Antibody replacements against a Roseburia helix-turn-helix protein

The target is a helix-turn-helix domain protein from Roseburia: MIINNIRRVIRSKGLKQCVVAEKAGFTPNAFSSMLNERKAIMAEYIPDIALALGVSVNELYKKGDD

The starting antibody Fv, numbered sequentially along each chain (H: marks heavy, L: light, and target residues have no prefix), is: VH: QVQLVQSGAEVKKPGASVKVSCKASGYTFTDTIIHWVRQAPGQGLEWMGYINNLRGSAKYAQNFQDRVTMTRDTSISTAYMELSRLRSDDTAVYYCARPLNPDRIANMKYWGQGTTVTVSS VL: DIVMSQSPSSLSASVGDRVTITCKSSQSLTRLNSNKNSLAWYQQKPGKSPKLLIYWGSKLVSGVPDRFSGSGSGTDFTLTISSLQPEDFATYYCQQDRDGFTFGQGTKLEIK

All structures and outcomes here are computed predictions, and none has been confirmed by experiment.

L:L32, in the first light-chain loop, only grazes the target's L51. What does L:L32G do to predicted affinity? It rises, and this mutant becomes the running best. Glycine also only grazes L51, so the contacts do not explain the gain; perhaps the loop settles more easily with a flexible residue.

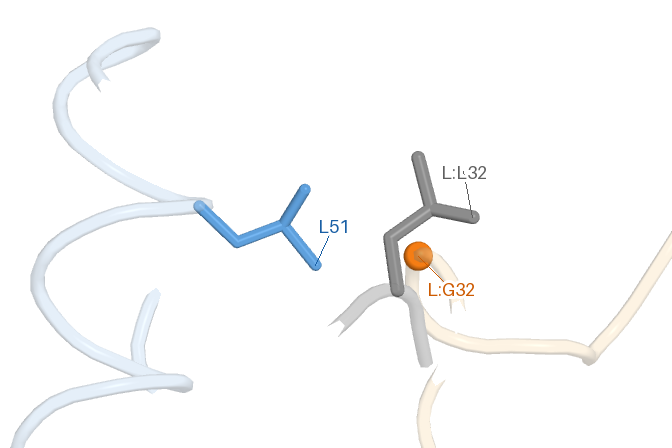
L:L32G beside target L51, with the old side chain gray, the new residue orange and the target blue. The close-ups each come from a single predicted structure, whose polar contacts are dashed; only those that persist from model to model count as bonds in the text.

H:P102 and L:G32 brush T27 and L51 respectively, while H:I105 rests on G25 and T27 and makes a backbone hydrogen bond with G25. With H:P102S + H:I105H + L:G32I, does the binder hold on any differently? Yes, its predicted hold weakens. Histidine keeps the backbone bond but trades T27 for E22, and H:Y50 loses its hydrogen bond to E22. A polar ring may fit poorly here, though the other replacements could share the blame.

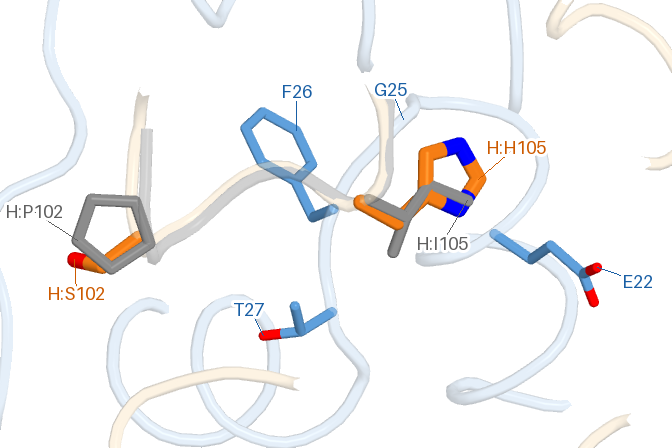
H:I105H and H:P102S with target E22, G25, F26 and T27.

H:Y50 hydrogen-bonds to E22, and H:D103 bonds to the T27 backbone, touches A30 and forms a salt bridge with K39. Does H:Y50F + H:D103E damage the interface? Yes, binding is predicted to suffer. Glutamate preserves the aspartate's contacts and adds a hydrogen bond to Y45, but phenylalanine can only lean against E22. The missing hydroxyl is a plausible cause, though it is not tested alone.

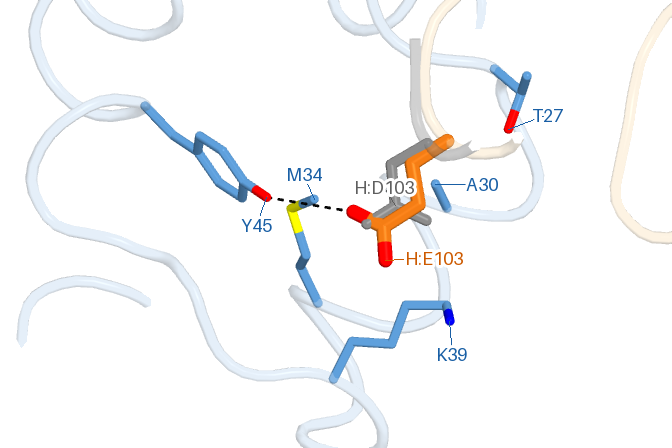
H:D103E with target T27, A30, M34, K39 and Y45.

H:I33 skims T27, H:L54 lies against N29, and L:G32 grazes L51. How does H:I33Y + H:L54F + L:G32M change binding? It erodes predicted binding. Tyrosine reaches T27 and P28 and hydrogen-bonds to E22, but E22 loses its bond to H:Y50 and its salt bridge to H:K59. Phenylalanine lets go of N29, and methionine scarcely meets the target. The rings may be displacing better interactions.

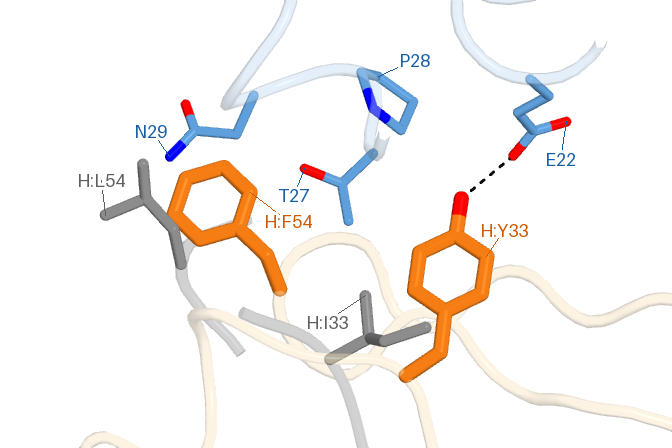
H:I33Y and H:L54F with target E22, T27, P28 and N29.

H:R55 makes only glancing contact with N29. What should H:R55E do to complex formation? It is predicted to leave it about the same, and the running best stays. Glutamate just brushes P28, suggesting that charge matters little here. Elsewhere, H:R104 loses a hydrogen bond to A24, and L:R31 exchanges its D48 salt bridge for contact with L51.

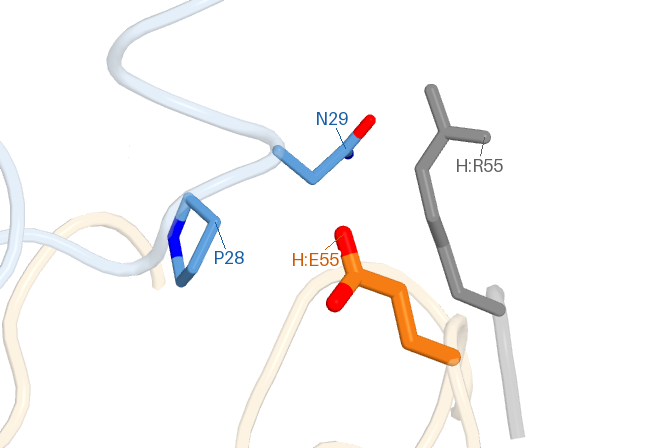
H:R55E with target P28 and N29.

H:R104 bonds to the A24 backbone, lies against F26 and pairs with D48; H:Y50 bonds to E22, and L:G32 skims L51. Where does predicted affinity go with H:Y50R + H:R104Y + L:G32P? It falls. The new tyrosine meets G25, F26 and Y45, and proline meets L51, but the new arginine hardly reaches E22. Added packing probably cannot repay the lost bonds to the two acidic residues.

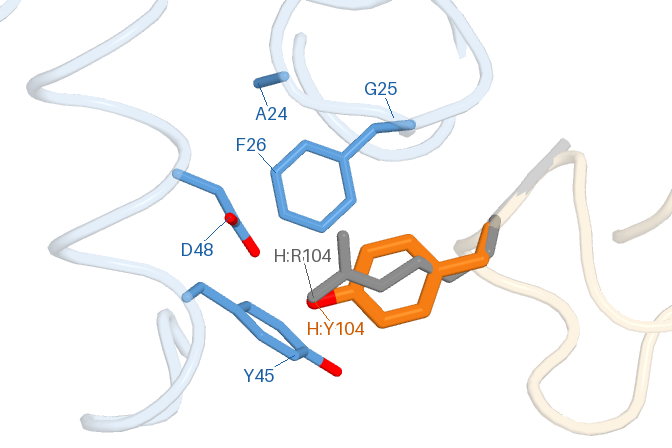
H:R104Y with target A24, G25, F26, Y45 and D48.

In the running best, neither L:T30 nor L:N33 touches the target consistently. If we swap in L:T30G + L:N33Q, does the grip change? Yes, the binder is predicted to hold on better, and both replacements are carried forward. Glutamine settles against V57 and hydrogen-bonds to its backbone, while H:R104 gives up its A24 bond. The longer amide side chain probably supplies the needed reach, although glycine may also help.

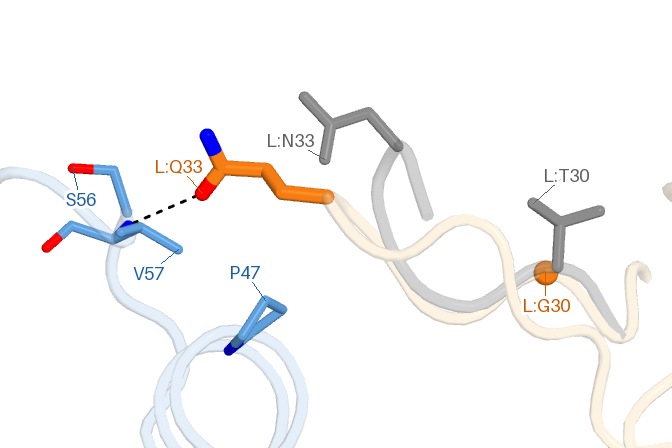
L:N33Q and L:T30G with target P47, S56 and V57, the old binder laid onto the new pose.

H:K59 forms a salt bridge with E22, H:D103 with K39, and L:R31 with D48. Would H:K59H + H:D103E + L:R31E harm the interface? Yes, predicted binding suffers badly. No reliable bound arrangement emerges, so new contacts cannot be read. Glutamate at L:31 may repel D48, and a mostly neutral histidine would be a weaker partner for E22, but their effects cannot be separated.

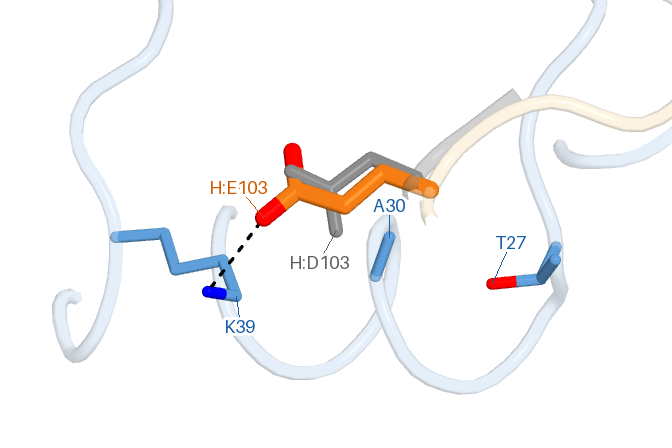
H:D103E with target T27, A30 and K39.

H:N52 just reaches P28, H:L54 rests on N29, and L:D99 has no stable contact. What does H:N52I + H:L54S + L:D99T do to binding? It boosts predicted binding, giving a new running best. Isoleucine fits against P28 and serine hydrogen-bonds to N29, while threonine finds no lasting partner. A hydrocarbon beside the proline ring and a hydroxyl beside the amide both seem well matched, though the credit belongs to the group.

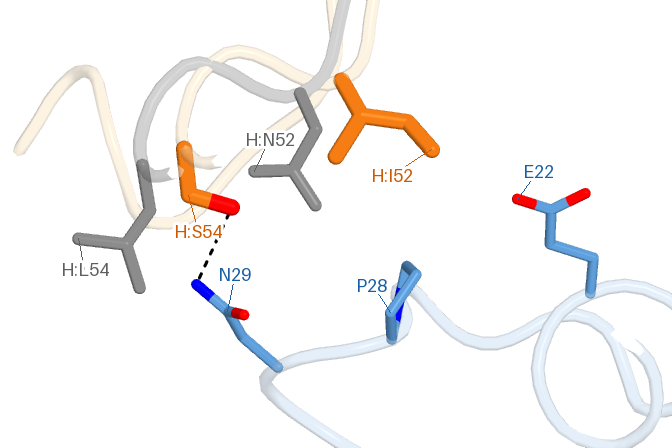
H:N52I and H:L54S with target E22, P28 and N29.

L:R31 and L:K36 both pair with D48, while H:K109 makes no steady contact. How should H:K109E + L:R31K + L:K36R affect complex formation? It is predicted to be disfavored. Both salt bridges survive, the new lysine touches L51, and the new arginine bonds to the E44 backbone. These contacts do not explain the decline, and H:E109 could matter from a distance.

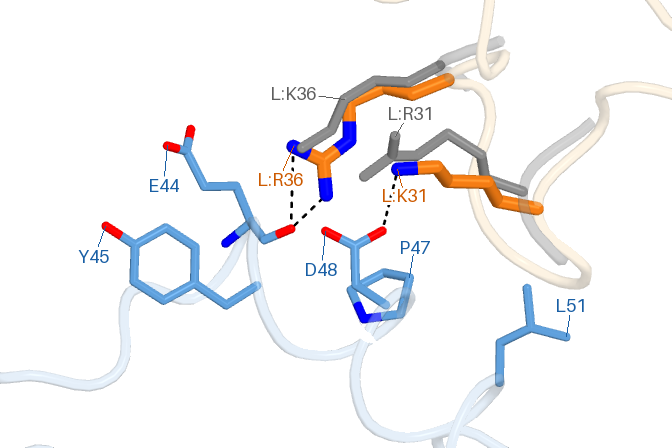
L:K36R and L:R31K with target E44, Y45, P47, D48 and L51.

H:I52 now sits against P28. How does predicted affinity respond to H:I52M? It falls. Methionine still contacts P28, so the difference may lie in shape: branched isoleucine has less freedom to lose on binding than a long, flexible chain.

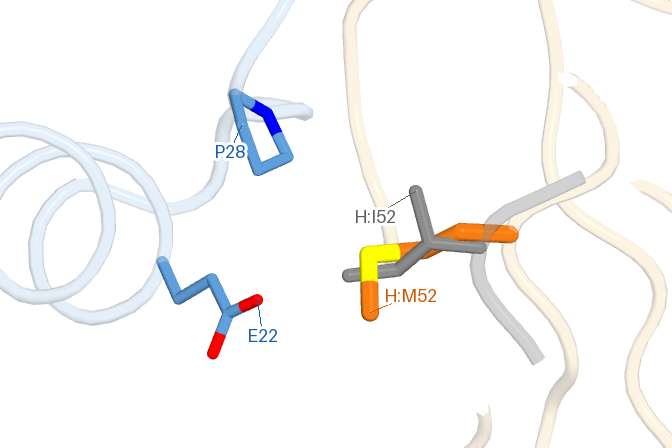
H:I52M with target E22 and P28.

H:I105 covers G25 and T27 and bonds to the G25 backbone. Does H:I105L make the binder hold on differently? Not really; the predicted hold is much as before, and isoleucine stays. Leucine keeps those contacts and adds E22 and F26 without evident benefit. Either aliphatic shape seems adequate here.

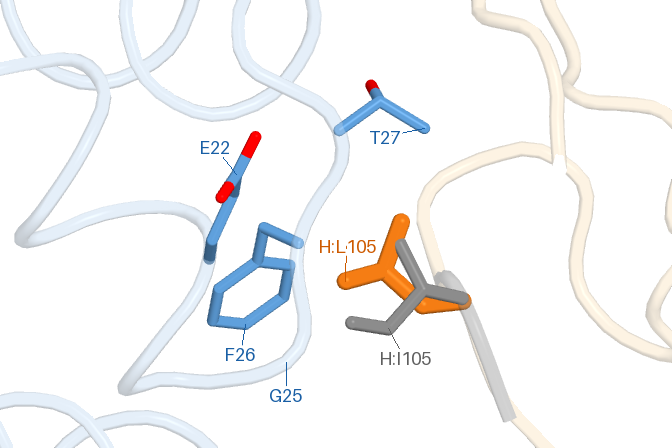
H:I105L with target E22, G25, F26 and T27.

H:I33 touches T27 only lightly. Is H:I33W damaging to the interface? Yes, binding is expected to suffer greatly. Tryptophan presses on T27 and P28, and new contacts with Y45 and M34 appear elsewhere. However, H:Y50 loses its E22 bond, H:I52 its P28 packing, and L:Q33 its V57 bond. As with tyrosine here, a large ring probably pushes other residues out of place.

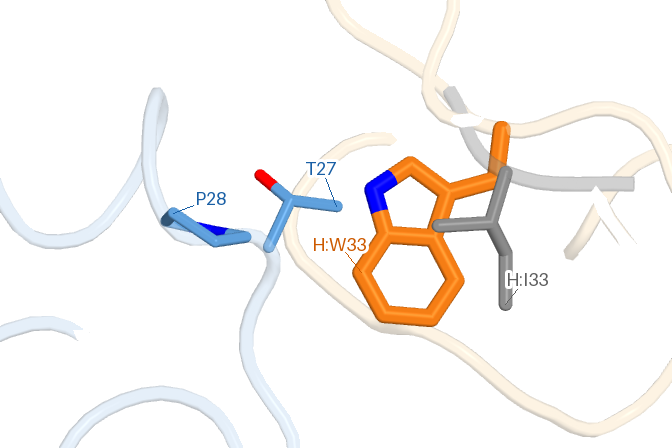
H:I33W with target T27 and P28.

H:I52 rests on P28, and H:R104 engages F26 and D48. How does H:I52K + H:R104N alter binding? It erodes predicted binding severely. Lysine keeps P28 and gains a salt bridge with E22, but asparagine only skims G25, F26 and T27, and L:Q33 loses its V57 bond. Losing arginine's reach and charge toward D48 is a likely cause, though lysine may contribute.

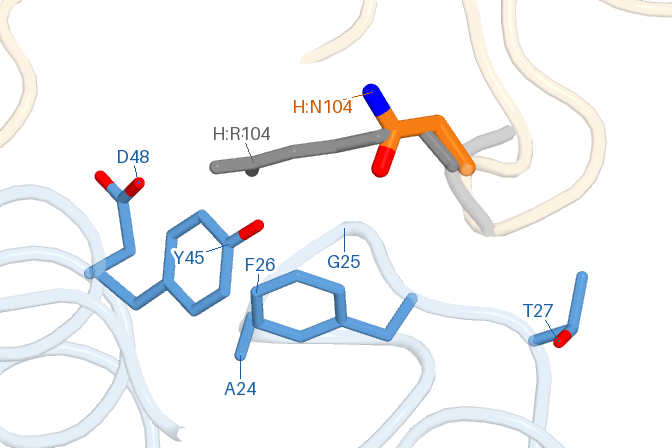
H:R104N with target G25, F26, T27 and D48 among the residues drawn.

L:Q33 lies against S56 and V57 and bonds to the V57 backbone, while H:I52 contacts P28. What do we expect of complex formation with H:I52M + L:Q33K? The prediction is that it is disfavored. Methionine keeps P28, while lysine has no lasting target contact. Since H:I52M is unfavorable alone, the cost of losing the glutamine is uncertain.

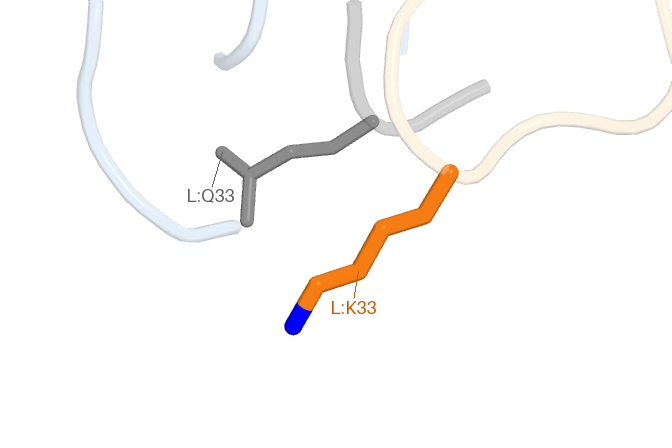
L:Q33K, with the old binder laid onto the new pose and no target residue close enough to draw.

H:S54 hydrogen-bonds to N29, and H:D103 engages T27, A30 and K39. What happens to predicted affinity with H:S54D + H:D103F? It falls. The new aspartate still bonds to N29, and phenylalanine retains the backbone bond and packing, but the K39 salt bridge disappears. That lost charge pair is the likeliest reason, although neither replacement is isolated.

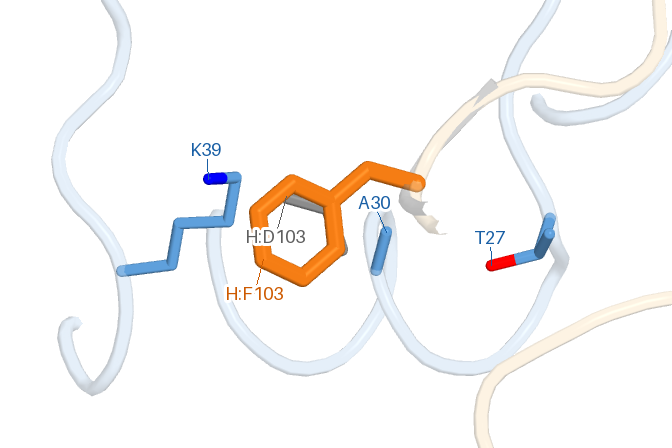
H:D103F with target T27, A30 and K39.

The overall best carries H:N52I + H:L54S + L:T30G + L:L32G + L:N33Q + L:D99T. It is predicted to bind far better than the start, with a confidently modelled interface. Its sequence is: VH: QVQLVQSGAEVKKPGASVKVSCKASGYTFTDTIIHWVRQAPGQGLEWMGYIINSRGSAKYAQNFQDRVTMTRDTSISTAYMELSRLRSDDTAVYYCARPLNPDRIANMKYWGQGTTVTVSS VL: DIVMSQSPSSLSASVGDRVTITCKSSQSLGRGQSNKNSLAWYQQKPGKSPKLLIYWGSKLVSGVPDRFSGSGSGTDFTLTISSLQPEDFATYYCQQDRTGFTFGQGTKLEIK

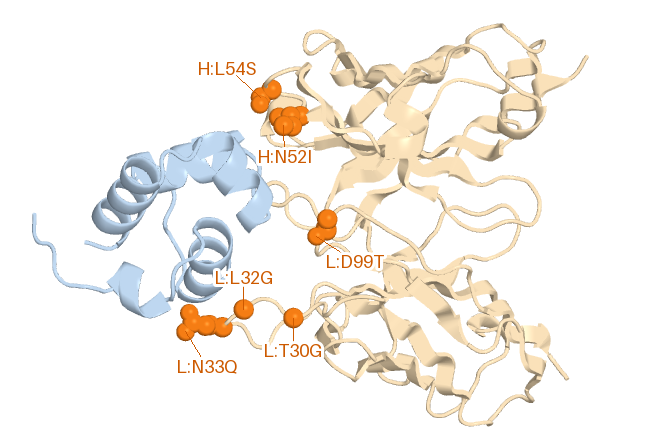
The whole final complex, with the target pale blue, the binder pale orange and side chains that differ from the start as orange spheres.

What, then, does this target want from a binder? The predictions favor a third heavy-chain loop that bonds backbone to backbone with G25 and T27, with aspartate at H:103 facing K39, arginine at H:104 reaching F26 and D48, and isoleucine or leucine at H:105. In the second heavy-chain loop they favor tyrosine at H:50 for E22, isoleucine at H:52 for P28, and a small polar serine at H:54 for N29. On the light chain they favor L:R31 and L:K36 near D48, glycine at L:32, and glutamine at L:33 reaching the V57 backbone. Many of these preferences rest on replacements made together.

The predictions argue most directly against tryptophan at H:33 and methionine at H:52, and more tentatively against removing the charges that face K39 and D48. Extra contacts alone are a poor guide, especially when they displace existing hydrogen bonds and salt bridges.